# Fitting a nanobody to a helical face of an NmrA-like protein

How do you cover a greasy surface without stranding the charges scattered around it? That is the problem posed by this site on an NmrA-like family protein from Streptomyces. Its helices and loops put aliphatic and aromatic side chains close to acids and arginines, and a nanobody has to accommodate them all.

The target sequence: MLRPSSFAANSLGWAAAVRAGEPVPNLTGDGASGVIDPHDIAEVAVAALLDAGHGGRTYTLTGPEAISVPGQAAVLAAVLGRPVGTRDLTPDEARTFLRTVWGFDDTRADHALAGMRYVRDGGNALVTEDVPRVLGRPARSFRQWAEDHQGAFRAA

The starting nanobody: QVKLEESGGGSVQTGGSLRLTCAASGRTDSILLIGWFRQAPGKEREFVSGIVWSDGRTGYADSVKGRFTISRDNAKNTVDLQMNSLKPEDTAIYYCAALALTFEGGIYTLYAYWGQGTQVTVSS

Predicted starting complex, target first:
């Protein structure tokens, strides 16, 4: 069983705002997540399929550190060589954003807000050693992911 | 979304060869890995081979190592499974599957997508 934490790739939803020099919307306050690079998810999945020693185990997949949305913005700023700001949304603003920008109906918006509140309250700040234990190397950091994908955040 | 179509199945004699192709379409930039699975009558679906989309690393089940080769063609968005030295035990429906990050409503979610399957029959 693979249980990945928040995906580094979700920051691609900010690409238009970052290219425009606009603040990234922050729905989770200072809440941190053990943000994981999808590359590591794929490598663990292959290892689990090919090695009988992995059978029946549950893996909680995180990157090497718990990092908040403002923390991710700071990493993007360093990688891009320019400022990346954030704007904290109130719960009402977050609901409006989920409904109008992400197109969620009321039920999906309520579920997403509950999950975001869980992150805001520190519930997703877990960092595990499952990626390095399975792969024999450190988990890839958000900074490594951002360096690999910086093109998405730059003006064409 | 990701859509997968398998082709290349059929009947061969023991010792023969077949080449299966999995054609991926749609949000193919979201794919993390593609794998082949198979299911023989009365048995559970089992892993055959997989390839990591980003760097091309491959993996094989022990039962097919040395006989099967997985490869990809990024220009065509296809993954091929070359099956050599086929045995009657290789008779099964072969499925292509993709593990992908699907973007929906502003967030990414991890999904598995499956093709419809292609029959491979190996006769004595």
């Amino acid at each position: 069983m693979l249980r990945p934490s928040s995906f580094a790739a979700n920051s691609l939803g900010w690409a238009a705002a970052v290219r425009a020099g606009e603040p990234v919307p922050n729905l989770t306050g200072d809440g941190a997540s053990g943000v994981i690079d999808p590359h590591d998810i794929a490598e663990v999945a292959v290892a689990a399929l090919l090695d009988a020693g992995h059978g029946g185990r549950t893996y909680t997949l995180t990157g090497p550190e718990a990092i908040s949305v403002p923390g991710q913005a700071a990493v993007l700023a360093a990688v891009l060589g320019r400022p990346v700001g954030t704007r904290d949304l109130t719960p009402d603003e977050a609901r409006t954003f989920l409904r109008t920008v992400w197109g969620f109906d009321d039920t999906r918006a309520d579920h997403a807000l509950a999950g975001m509140r869980y992150v805001r309250d520190g519930g997703n700040a877990l960092v595990t050693e499952d990626v390095p234990r399975v792969l024999g190397r450190p988990a890839r950091s958000f900074r490594q992911w951002a360096e690999d994908h910086q093109g998405a955040f730059r003006a064409a | 979304q990701v859509k997968l179509e398998e082709s290349g199945g059929g009947s061969v004699q023991t010792g023969g060869s077949l080449r299966l192709t999995c054609a991926a379409s749609g949000r193919t930039d979201s794919i993390l890995l593609i794998g082949w699975f198979r299911q023989a009558p009365g048995k559970e679906r089992e892993f055959v081979s997989g390839i990591v989309w980003s760097d091309g690393r491959t993996g094989y089940a022990d039962s097919v190592k040395g006989r099967f080769t997985i490869s990809r063609d990024n220009a065509k968005n296809t993954v091929d499974l070359q099956m050599n030295s086929l045995k009657p035990e290789d008779t099964a429906i072969y499925y292509c599957a993709a593990l992908a990050l699907t973007f929906e409503g502003g967030i990414y979610t991890l999904y598995a997508y499956w093709g419809q399957g292609t029959q491979v029959t190996v006769s004595s």

All structures and binding effects here are computed, not measured, and may be mistaken. Numbering runs sequentially along each chain, with no antibody scheme. Each mutant is built on the incumbent, the best design so far, and compared with it.

## CDR1 and CDR3 around the target's Pro38

Is Leu101His an upgrade over the starting nanobody? No, it is a predicted downgrade. Leu101, in CDR3, rests against the target's Phe7 and Pro38, whereas the histidine mutant cannot be placed on the target with confidence. A polar ring is probably a poor substitute for leucine between these nonpolar neighbors.

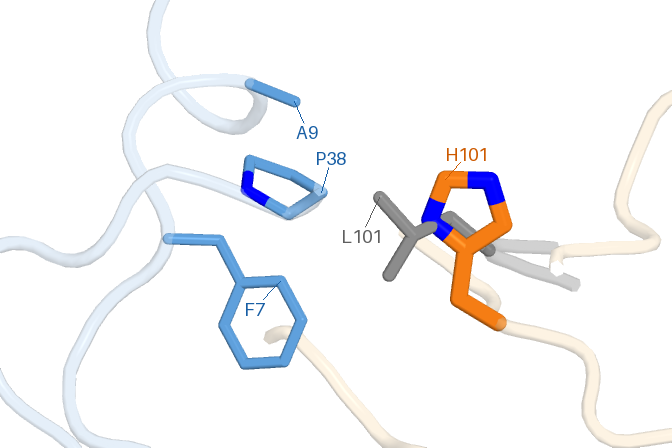
Leu101His beside the target's Phe7, Ala9 and Pro38, with the old side chain in gray, the new one in orange and target residues in blue. These views use one predicted model apiece and draw its polar contacts as dashes; the text goes by what most predictions agree on, which may be fewer bonds.

Suppose Leu32Thr/Gly106Pro were present: would the nanobody bind more poorly? Yes, according to the model. In the incumbent, CDR1's Leu32 leans on the target's Pro38 and CDR3's Gly106 grazes its Trp102. The mutant has no reliable pose. Threonine offers less nonpolar surface and proline restricts the backbone, so either could be responsible.

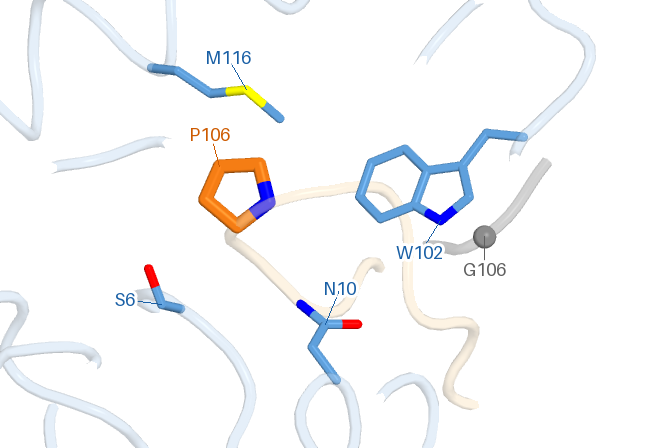
Gly106Pro, laid onto the earlier design's pose, near the target's Ser6, Asn10, Trp102 and Met116.

## Polar neighbors and nonpolar edges

Would Asp55Asn compromise the nanobody's hold? Unlikely; the hold is expected to tighten. Asp55, in CDR2, puts a negative charge near the target's Glu43. Asparagine is about the same size but neutral, and it hydrogen-bonds to that glutamate, plausibly turning repulsion into attraction. Elsewhere, framework Phe37 gains contact with the target's Leu49, while the binder's Ile107 eases away from the target's Trp102. This mutant becomes the incumbent.

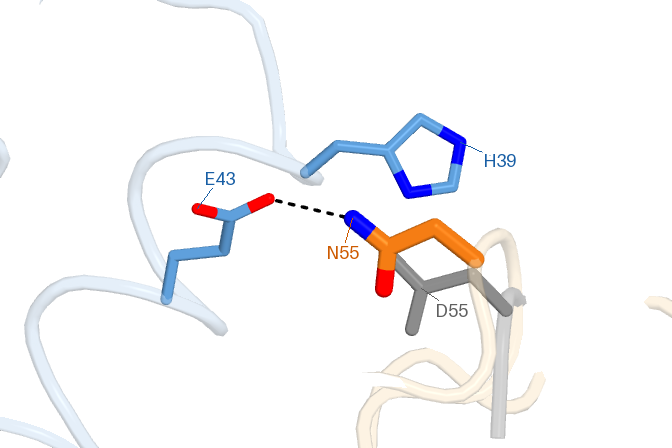
Asp55Asn with the target's His39 and Glu43.

Does binding drop with Ile107Asp? No, it holds about steady in the prediction. Ile107, in CDR3, now only brushes the target's Asn10 and Trp102, and aspartate forms a hydrogen bond to Asn10. That bond may merely repay the cost of pulling water off a carboxylate. Isoleucine stays.

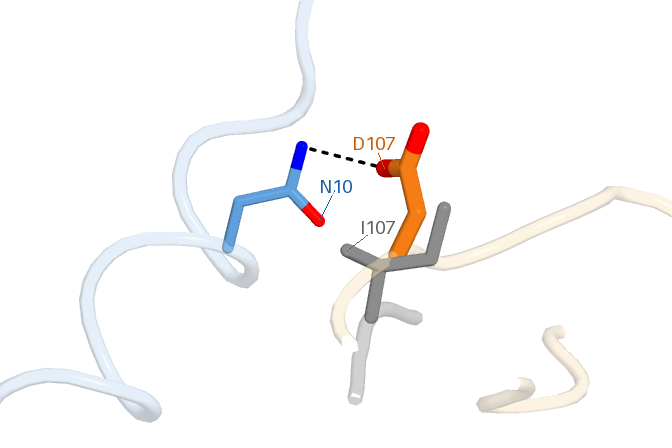
Ile107Asp next to the target's Asn10.

Does Leu101Pro make the nanobody less effective? Yes, it is modelled as a weaker binder. Proline keeps leucine's contact with the target's Phe7 but gives up Pro38. Further along CDR3, Tyr108 loses its packing against the target's Ala9 and its backbone hydrogen bond to Asn10. New contacts from the binder's Arg57 and Leu110, to the target's Glu43 and Pro4 respectively, apparently don't compensate. Being nonpolar seems insufficient here, and Leu101 remains.

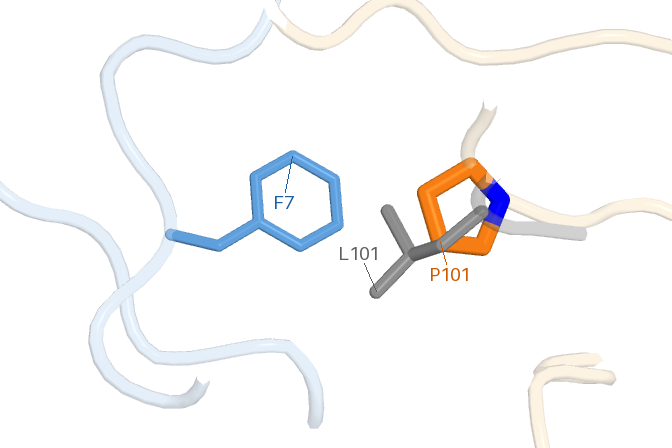
Leu101Pro beside the target's Phe7, with the old binder laid onto the new pose.

What does Ser54Lys do to affinity? It raises the predicted affinity. Ser54, in CDR2, hydrogen-bonds to the target's His39. Lysine instead lays its long chain against that histidine and reaches the target's Asp148 to form a salt bridge, which seems to outweigh having the target's positive Arg140 nearby. The binder's Ile107 also settles back against the target's Trp102. Lys54 joins Asn55 in the incumbent.

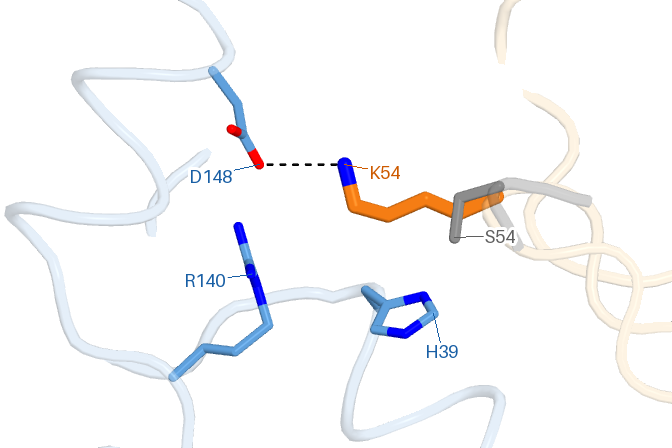
Ser54Lys among the target's His39, Arg140 and Asp148.

## Side-chain size in CDR2 and CDR3

Is Gly59Leu/Gly105Trp an upgrade? No, it computes as a downgrade. Both glycines barely reach the target. Leu59, in CDR2, packs against the target's Val46 and Leu50, and Trp105, in CDR3, against its Gly103, Phe104 and Arg108. Yet the target's Glu43 loses both its contact with the binder's Val52 and its hydrogen bond with Asn55. The added bulk may shift CDR2, though neither swap can be singled out. Both glycines stay.

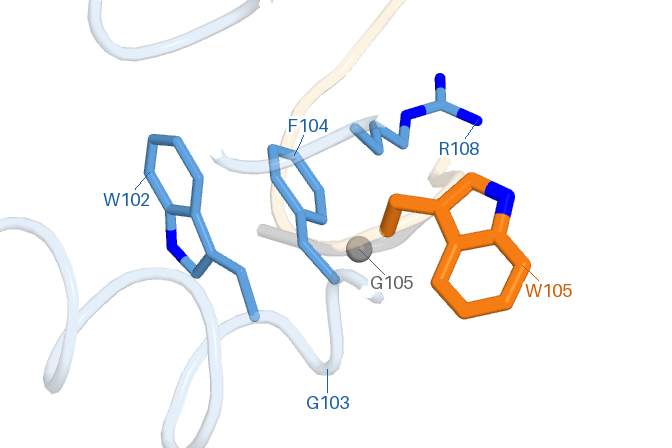
Gly105Trp with the target's Trp102, Gly103, Phe104 and Arg108.

With Leu110Met, would the nanobody be a poorer binder? No, it is predicted to be about as good as before. Leucine and methionine at this CDR3 position both nestle against the target's Phe7 and Ile41. Similar chemistry makes similar contacts, and the incumbent is unchanged.

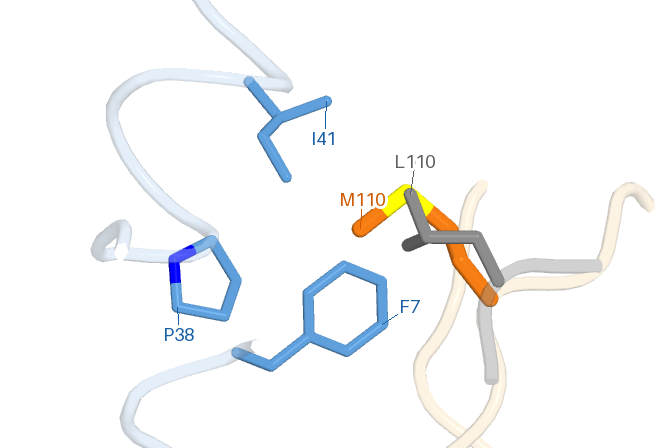
Leu110Met beside the target's Phe7, Pro38 and Ile41.

Would Lys54Gly compromise the hold? Yes, the model suggests it would. Glycine loses the salt bridge to the target's Asp148 and scarcely touches His39. It also removes the like charge near the target's Arg140, but that relief appears to be worth less than lysine's contacts. Lys54 is kept.

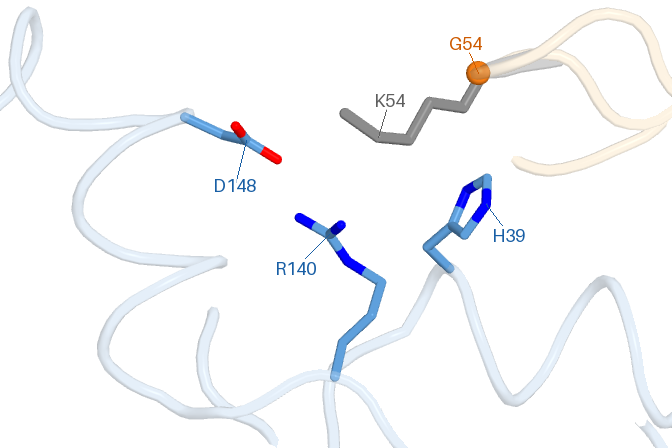
Lys54Gly with the target's His39, Arg140 and Asp148.

Does binding drop with Leu32Tyr/Gly105Tyr? Yes, predicted binding falls. Tyr32 keeps leucine's contact with the target's Pro38 and adds His39, while Tyr105 presses on the target's Phe104 and Arg108, which glycine only skims. The binder's Leu101 and Leu110 pick up the target's Ala9 and Pro38 respectively, though framework Phe37 lets go of its Leu49. These mostly added contacts don't explain the decline, and neither tyrosine is adopted.

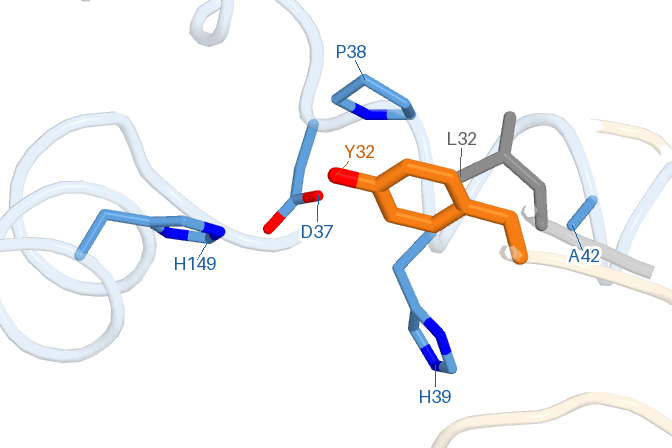
Leu32Tyr near the target's Asp37, Pro38, His39, Ala42 and His149.

## Along the target's Pro38 helix

Does Val52Leu/Leu110Met make the nanobody less effective? No, it is modelled as more effective. Val52, in CDR2, touches the target's Glu43, and the longer leucine also covers Ala42. Met110 adds the target's Pro38 to the Phe7 and Ile41 contacts, and CDR3's Leu99 now meets Ala42 too. Since Leu110Met alone made little difference, Leu52 probably matters, either by itself or in partnership with the methionine. Both enter the incumbent.

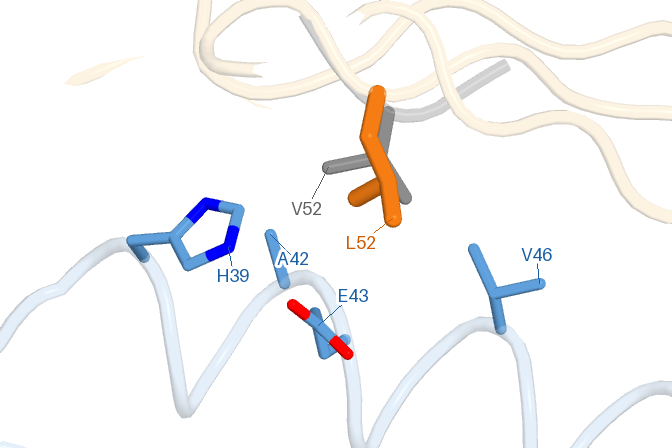
Val52Leu against the target's His39, Ala42, Glu43 and Val46.

What does Leu101Trp/Met110Val do to affinity? It lowers the predicted affinity sharply. In the incumbent, Leu101 and Met110 share the target's Phe7 and Pro38, with methionine also reaching Ile41. The mutant yields no trustworthy pose. Tryptophan may be too large, valine too short, or both, so the incumbent stands.

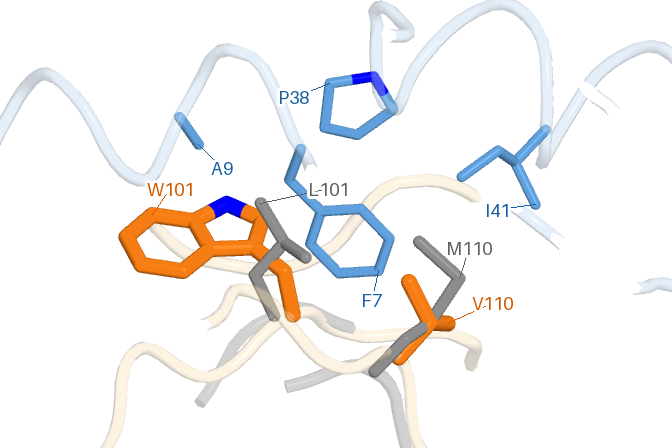
Leu101Trp/Met110Val, laid onto the earlier design's pose, with the target's Phe7, Ala9, Pro38 and Ile41.

## The CDR3 loop and the CDR2 face

Is Ile107Leu/Thr109Glu an upgrade? Yes, the prediction makes it one. Ile107 by now only grazes the target's Asn10, whereas leucine, which branches farther from the backbone, fits against both Asn10 and Trp102. Glu109, like the threonine before it, hardly touches the target's Phe7. The binder's Glu104 also gains a hydrogen bond, involving backbone, with the target's Arg108. Better packing is a plausible cause, but the swaps aren't tested separately. Both are carried forward.

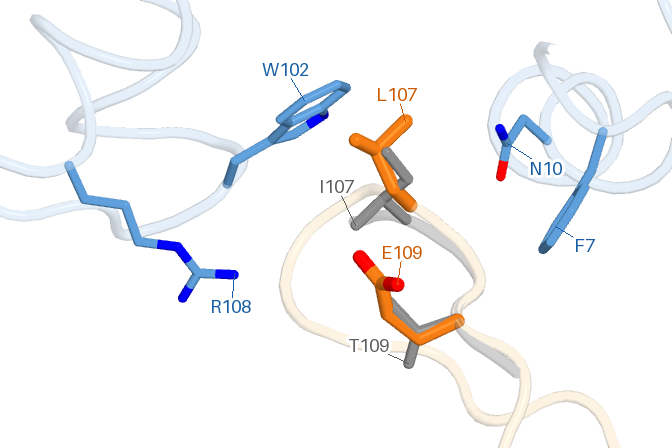
Ile107Leu/Thr109Glu with the target's Phe7, Asn10, Trp102 and Arg108.

Suppose the nanobody carried Thr102Ser: would it bind more poorly? No, it is expected to do about as well. Neither side chain at this CDR3 position makes lasting contact with the target, so losing a methyl group probably matters little. Threonine stays.

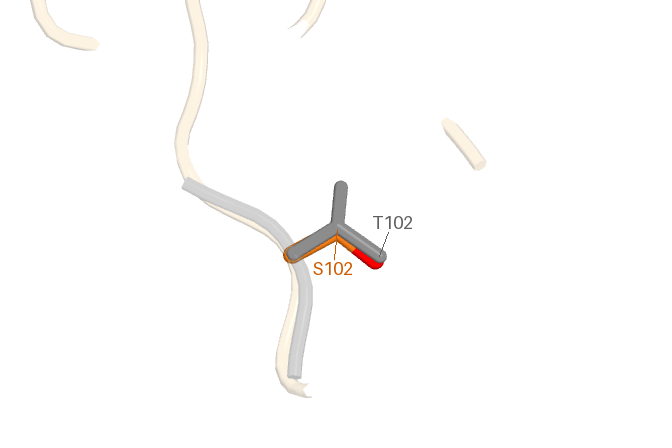
Thr102Ser, with no target residue close enough to be drawn.

Would Leu52Phe/Gly59Ala/Phe103Arg compromise the hold? Unlikely; the computed hold tightens. Leu52 at this point lies against the target's His39, Ala42 and Glu43, and phenylalanine extends that footprint to Val46. Ala59 lightly touches the target's Val46 as well as the Leu50 that glycine brushes. CDR3 position 103 has no persistent contact before or after.

Framework Phe47 also gains the target's Val46. The binder's Glu104 trades its backbone hydrogen bond for packing against the target's Phe104 and Arg108, while Leu107 slips off the target's Asn10. Fuller coverage of the helix may explain the gain, though no single swap can claim it. All three are kept.

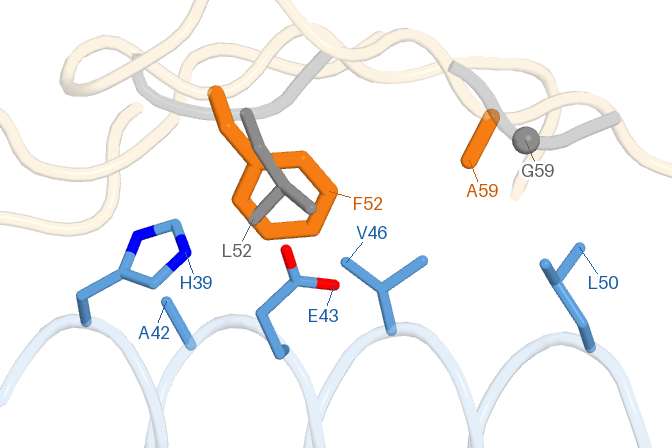
Leu52Phe/Gly59Ala with the target's His39, Ala42, Glu43, Val46 and Leu50.

## What this target wants

That triple mutant is the best design overall, predicted to bind far better than the start and with a confidently modelled interface. Relative to the start, it carries Val52Phe/Ser54Lys/Asp55Asn/Gly59Ala/Phe103Arg/Ile107Leu/Thr109Glu/Leu110Met.

Its sequence: QVKLEESGGGSVQTGGSLRLTCAASGRTDSILLIGWFRQAPGKEREFVSGIFWKNGRTAYADSVKGRFTISRDNAKNTVDLQMNSLKPEDTAIYYCAALALTREGGLYEMYAYWGQGTQVTVSS

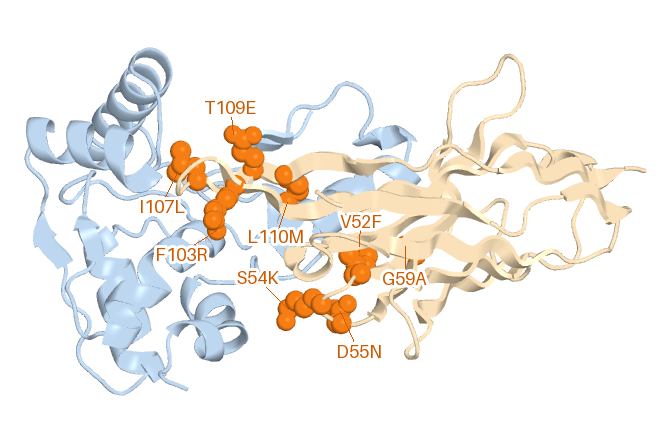
The whole final complex, with the target in pale blue, the binder in pale orange and side chains that differ from the start as orange spheres.

The predictions favor well-fitted nonpolar side chains around the target's Phe7, Pro38 and Ile41: leucine at binder positions 32 and 101, and methionine or leucine at 110. Along the helix from Ala42 to Leu50, the binder's Leu33, Leu99 and framework Phe37 and Phe47 continue the cover, and the better designs carry leucine or phenylalanine at 52. The binder's Tyr108 sits against the target's Ala9, Asn10 and Leu12, with a backbone hydrogen bond to Asn10, and Leu107 meets its Trp102.

Around that surface, the models favor complementary charges. The binder's Lys54 pairs with the target's Asp148, Arg57 with its Glu43, and Glu104 with its Arg108. Neutral asparagine is preferred to aspartate at binder position 55, although its hydrogen bond is not a feature of the final model.

The predictions argue against histidine or proline at binder position 101 and against stripping away the side chain of Lys54. They also suggest caution with replacing Leu32, putting large rings at 105, adding proline at 106, or pairing Trp101 with Val110, though those swaps fare badly only in the combinations tried and are never tested alone.